# Substitutions in a minibinder against the cyclic-phosphate processing Receiver domain-containing protein

The target was the cyclic-phosphate processing Receiver domain-containing protein.

Target sequence: MKKLIVWLDDLRDPSNYGLPDAVWLKNSSEFMDFINDKGKLYRRVSEWHMDNDLGEVFEGYDCLSMLEEKFVFGKPPVVDNVKIFVHTSNPSAARKFMLAADSFKKFGIEIKQNIY

Starting binder sequence: MTDRVRKKYEEVKALSQKMLKLATPKERRIIQFFMGTAEQKVEEIDAAGGAGADPAEIADLDRALSFFRRLLEKLEARTARRAQ

The two are predicted to dock like this:
Amino acid sequence: MKKLIVWLDDLRDPSNYGLPDAVWLKNSSEFMDFINDKGKLYRRVSEWHMDNDLGEVFEGYDCLSMLEEKFVFGKPPVVDNVKIFVHTSNPSAARKFMLAADSFKKFGIEIKQNIY
Amino acid sequence: MTDRVRKKYEEVKALSQKMLKLATPKERRIIQFFMGTAEQKVEEIDAAGGAGADPAEIADLDRALSFFRRLLEKLEARTARRAQ
């Protein structure tokens, strides 16, 4: 089964960060469309790379909350060892992501801070 | 379902209907997604009845409603600033 990598960032191209095959999502609307794909591609994602500032009213943290609801009310990952990498250097934003870690543990998902 | 969570659901539903009138097409899709998810979950909990309702599912709904309210309030605050 092919594992997917998601890169949520409005400005930085994942190909410049060693992830040329990552699914590049540039805003909350694209993120929403991805997690609601009929093929349920979100279940095949092994790595979620998420920045917080998306240049719009909705933030990466709001996208994380959308993903949480998708796992809570939908279906769990079909791949093992799923990780969420938080790319923000903003301490307040990073703290919000890390506070969600317990909620994601029940799906076998680890949240880690990873600043590039 | 508890009276508190039911009241929160109704308040969020009312706010969502207000914000749908002001939302962009992309924002409207997001609002409709969350409202549809919440409505479906409320219907499932109500169908299970008091004895069959799982407290964890009620807590999950409560958390989702709190998040959804926060999104709607962000849109409301943005709209109010532009009207100034």

Nothing was measured in a laboratory: every structure and every effect was a computational prediction.

## Round 1. Position 78

Changing R to A at position 78, on binder helix 3, gave a predicted gain and was kept. The arginine had only grazed target V57, whereas alanine packed against it. A small nonpolar side chain may fit more easily beside this loop valine.

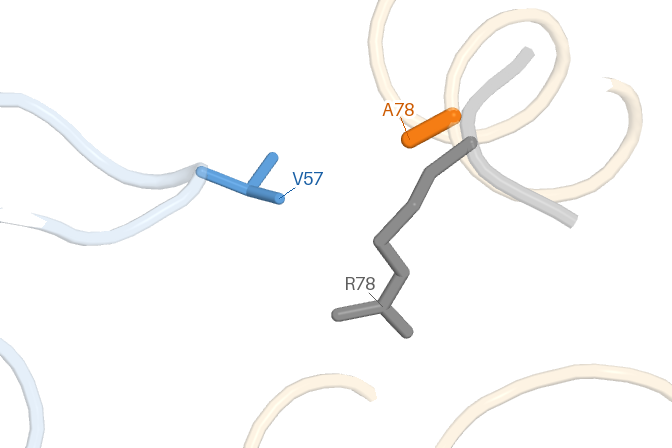
R to A at position 78 beside target V57, with the old side chain gray, the new one orange and target residues blue. In every panel, a dashed line is a polar contact in that particular model; the description keeps to bonds found in a majority of the models.

## Round 2. Position 34

With F to H at position 34, on helix 2, predicted binding was much weaker than for the best design so far. Phenylalanine had rested on target S65, M66 and E69, but the variant could not be placed reliably. The smaller, more polar ring probably suited the methionine poorly.

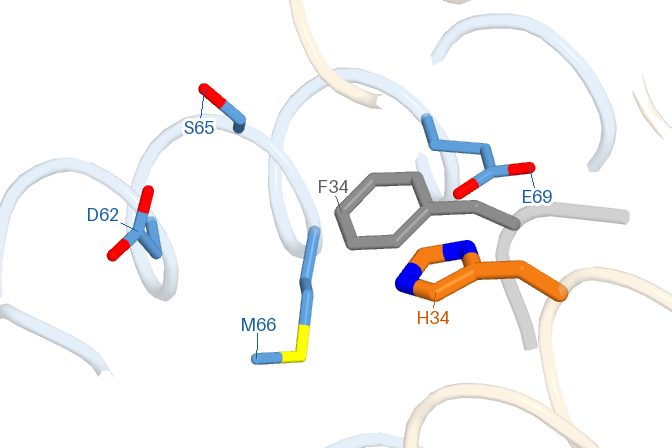
F to H at position 34, with target D62, S65, M66 and E69.

## Round 3. Position 33

Substituting F to R at position 33, on helix 2, lowered predicted affinity. The ring had covered target M32, I35, M66 and K70. Arginine retained only M32 and formed a salt bridge with target D33, which apparently did not repay the lost nonpolar packing.

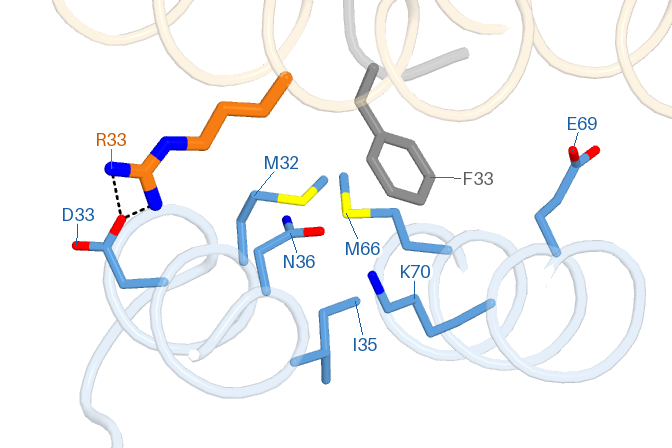
F to R at position 33, with target residues including M32, D33, I35, M66 and K70.

## Round 4. Position 29

The substitution R to Y at position 29, on helix 2, was predicted to be deleterious. Both side chains touched target M32, and tyrosine also reached S29, but the salt bridge to target D33 became a hydrogen bond. This suggested that the aspartate preferred a charged partner.

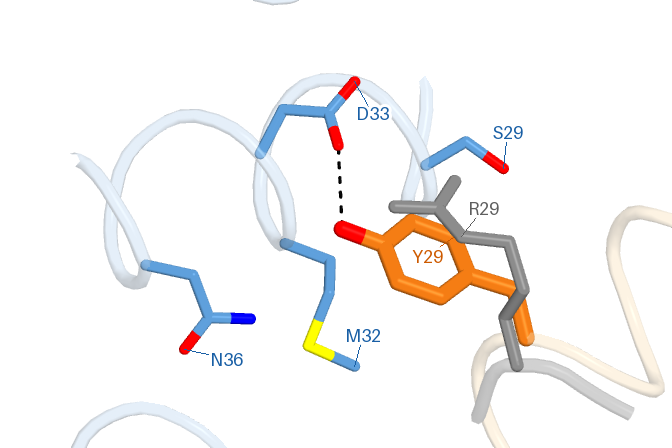
R to Y at position 29, with target S29, M32, D33 and N36.

## Round 5. Position 60

On helix 3, D to I at position 60 produced a predicted loss. Isoleucine lay against target V72 and F73, as aspartate had, but could not keep the salt bridge to target K106. The extra hydrophobicity seemed to be worth less than that charge pair.

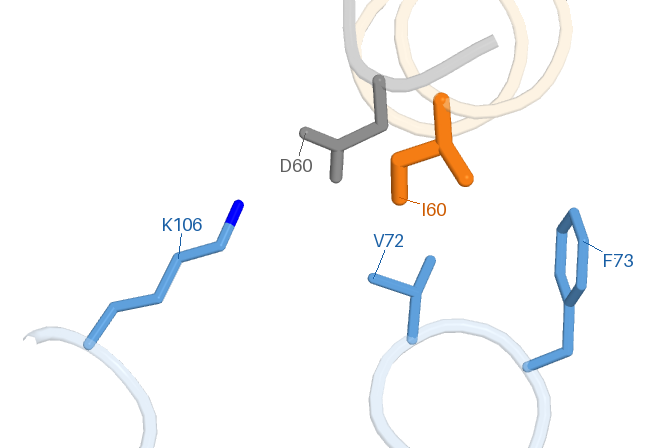
D to I at position 60, with target V72, F73 and K106.

## Round 6. Position 75

Predicted affinity was far lower after L to Y at position 75, on helix 3. Leucine had no persistent target contact in the best design so far, and the variant had no dependable pose, so the contacts did not explain the result.

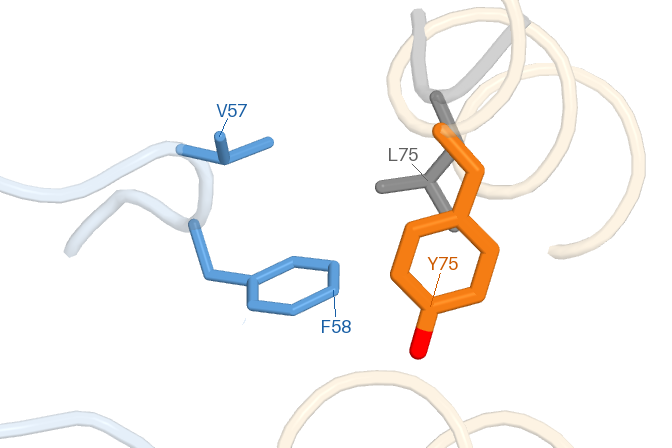
L to Y at position 75, with target V57 and F58.

## Round 7. Position 64

The change A to R at position 64, on helix 3, was predicted to be beneficial and was carried forward. Alanine had touched target F73; arginine packed against target E68 and E69 and formed salt bridges with both. Its charge plausibly complemented this acidic patch, although contacts also shifted elsewhere, including a new bridge from binder K26 to target E56.

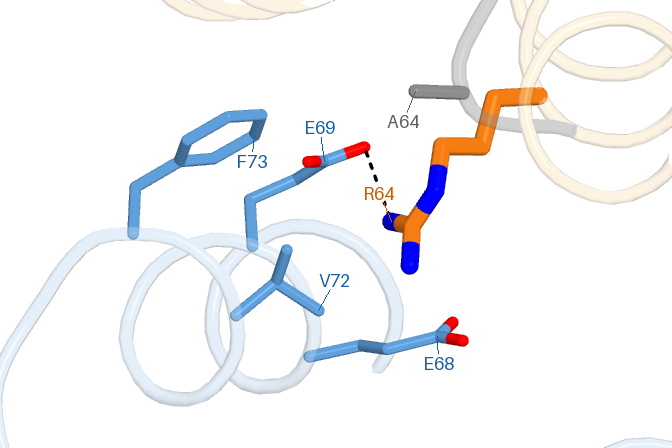
A to R at position 64, with target E68, E69, V72 and F73.

## Round 8. Position 37

On helix 2, T to W at position 37 caused a large predicted loss. Threonine had sat against target E69 and F73, while tryptophan held no consistent contact, and binder K26 lost target E56 and F58. The indole may have been too bulky, shifting the helix.

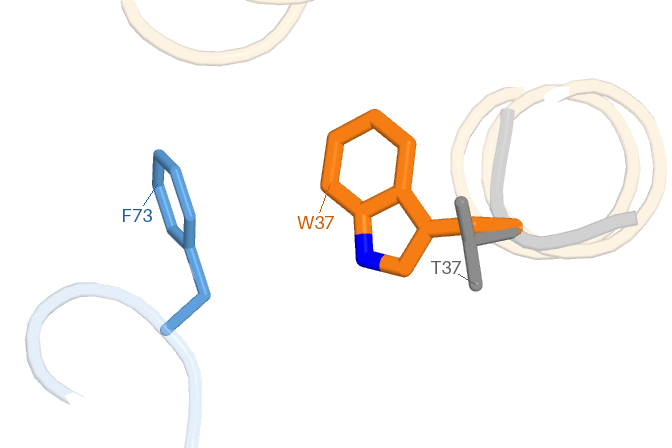
T to W at position 37 near target F73, with the old binder superimposed on the new pose.

## Round 9. Position 64

After R to I at position 64, predicted binding was far weaker. The arginine's salt bridges to target E68 and E69 were no longer possible, and no trustworthy complex emerged. Because uncharged alanine had been tolerated here, isoleucine's branched shape probably added to the cost.

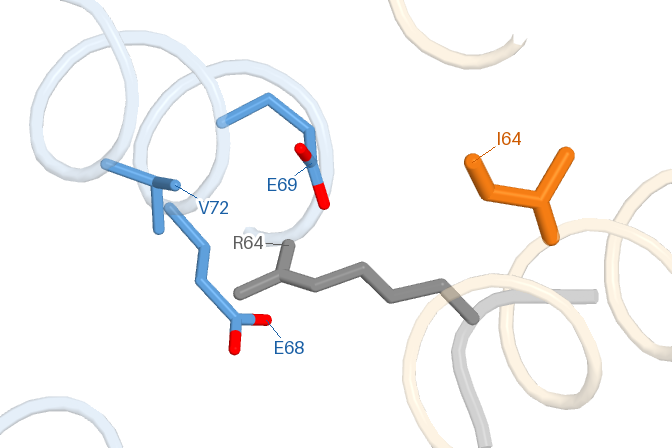
R to I at position 64, with target E68, E69 and V72.

## Round 10. Position 71

Exchanging L to I at position 71, on helix 3, was predicted to be strongly deleterious. Leucine had leaned on target F58, whereas the variant's placement was uncertain. The two residues are isomers, so branching nearer the backbone may have disturbed the packing or the helix itself.

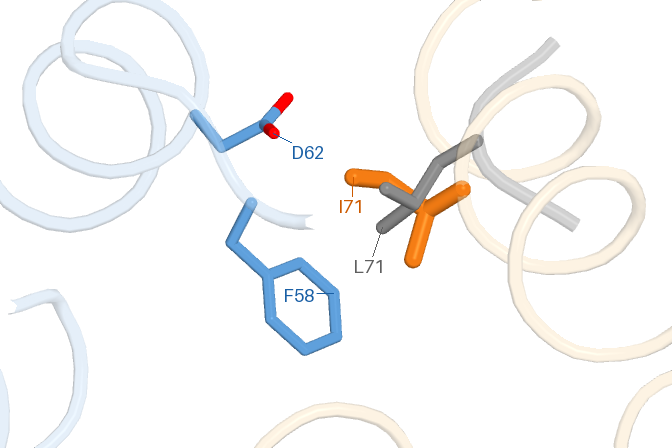
L to I at position 71, with target F58 and D62.

## Round 11. Position 37

With T to H at position 37, predicted affinity was higher, and the variant became the best design so far. Histidine preserved threonine's packing against target E69 and F73 and added a hydrogen bond to E69. A compact polar ring appeared to suit both the carboxylate and its aromatic neighbor.

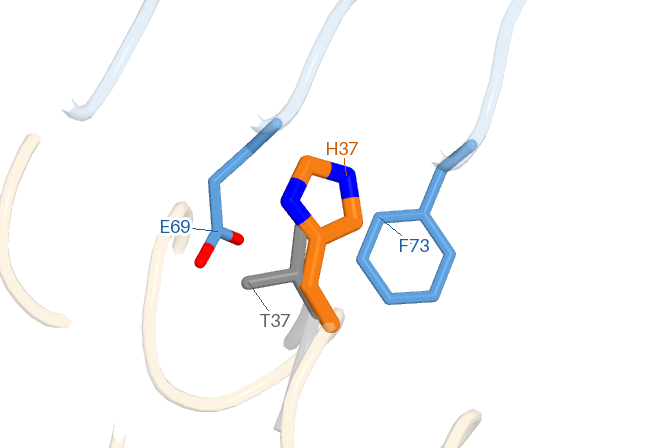
T to H at position 37, with target E69 and F73.

## Round 12. Position 41

The charge reversal K to D at position 41, on helix 2, was predicted to be neutral and was not kept. Either side chain touched target F73, suggesting that charge mattered little here.

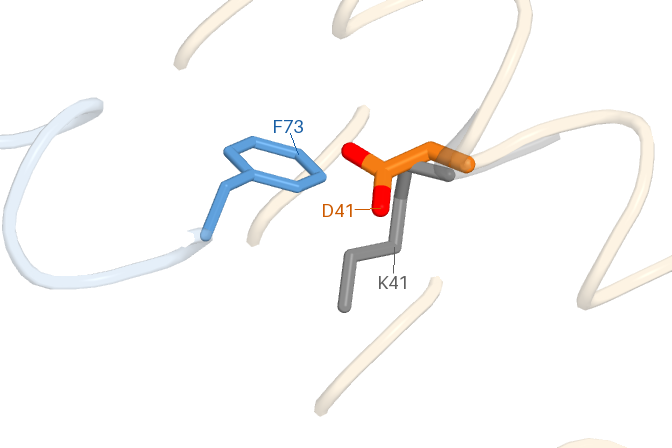
K to D at position 41, with target F73.

## Round 13. Position 78

Substituting A to L at position 78 made predicted binding weaker. Leucine packed against target V57, which alanine by now only brushed, but binder L75 lost its own contact with that valine. Together with the earlier arginine, this pointed to limited room for a large side chain.

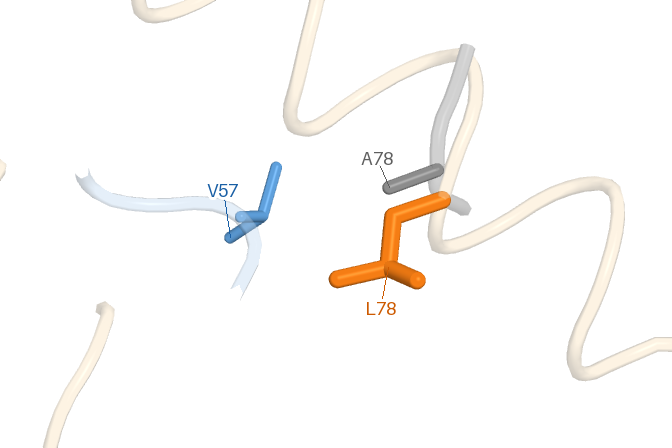
A to L at position 78, with target V57.

## Round 14. Position 33

The substitution F to K at position 33 brought a large predicted loss. Phenylalanine had spanned target M32, M66, E69 and K70, and the lysine variant found no reliable binding mode. As with arginine, a flexible cation seemed a poor replacement for a ring lying across methionines.

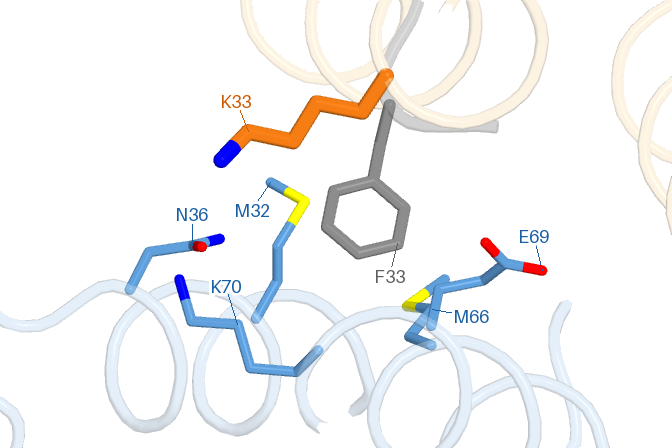
F to K at position 33, with target M32, N36, M66, E69 and K70.

## Round 15. Position 67

On helix 3, F to R at position 67 made predicted binding much stronger and was retained. Phenylalanine had contacted target Y61, D62 and S65. Arginine kept Y61 and S65 and added salt bridges to target E68 and E69. Its long chain probably supplied much of the ring's packing while bringing charge to the acidic patch.

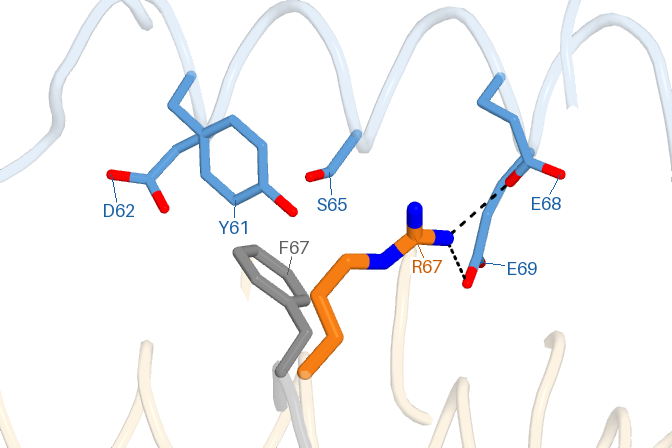
F to R at position 67, with target Y61, D62, S65, E68 and E69.

## Round 16. Position 37

Changing H to A at position 37 lowered predicted affinity. Alanine still touched target E69 and F73 but lacked histidine's hydrogen bond to E69, supporting the inference that this bond contributed.

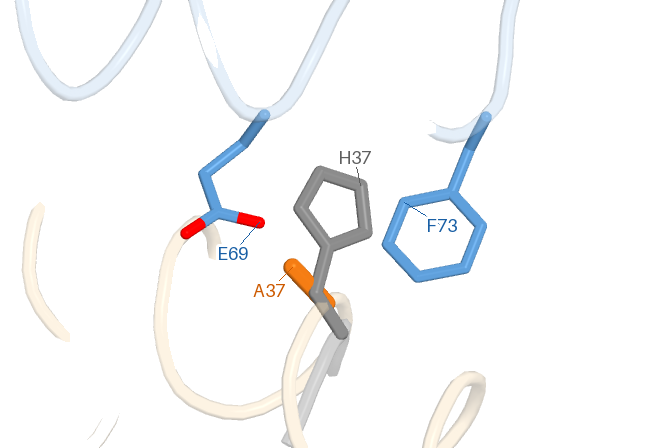
H to A at position 37, with target E69 and F73.

## Round 17. Position 37

The exchange H to Y at position 37 was predicted to be deleterious. Tyrosine maintained the packing against target E69 and F73 but, despite its hydroxyl, made no hydrogen bond to E69. Histidine's advantage therefore seemed to lie in where it placed its donor, more than in aromaticity.

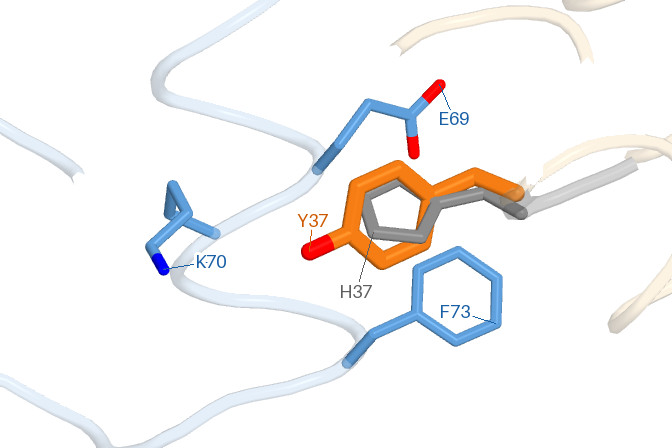
H to Y at position 37, with target E69, K70 and F73.

## The resulting design

The best design overall combined T to H at position 37, A to R at position 64, F to R at position 67 and R to A at position 78. Its predicted binding was much stronger than that of the starting binder, and its interface was modelled with confidence.

Final binder sequence: MTDRVRKKYEEVKALSQKMLKLATPKERRIIQFFMGHAEQKVEEIDAAGGAGADPAEIADLDRRLSRFRRLLEKLEAATARRAQ

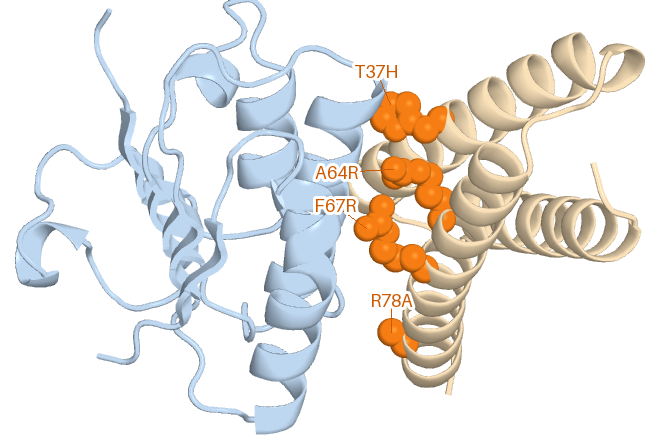
The whole final complex, with the target pale blue, the binder pale orange and side chains that differ from the start as orange spheres.

## What this target wants from a binder

On binder helix 2, the predictions favored phenylalanine at positions 33 and 34, which together with I30 covered the surface around target M32 and M66. They also favored binder R29 opposite target D33, and a compact hydrogen-bond donor, histidine, at position 37 beside target E69 and F73.

On helix 3, they favored arginines at positions 64 and 67, facing target E68 and E69. Near the target loop bearing V57 and F58, the preferred binder residues were leucine at 71 and 75 and alanine at 78. Binder R63 and K74 also formed modelled salt bridges but, like I30, were never varied.

The predictions argued against cations at binder position 33, histidine at 34, tyrosine at 29, isoleucine at 60, 64 or 71, and oversized side chains at 37, 75 or 78. Replacing a ring with arginine improved predicted binding where most of the packing survived, at position 67, and weakened it where most was lost, at position 33.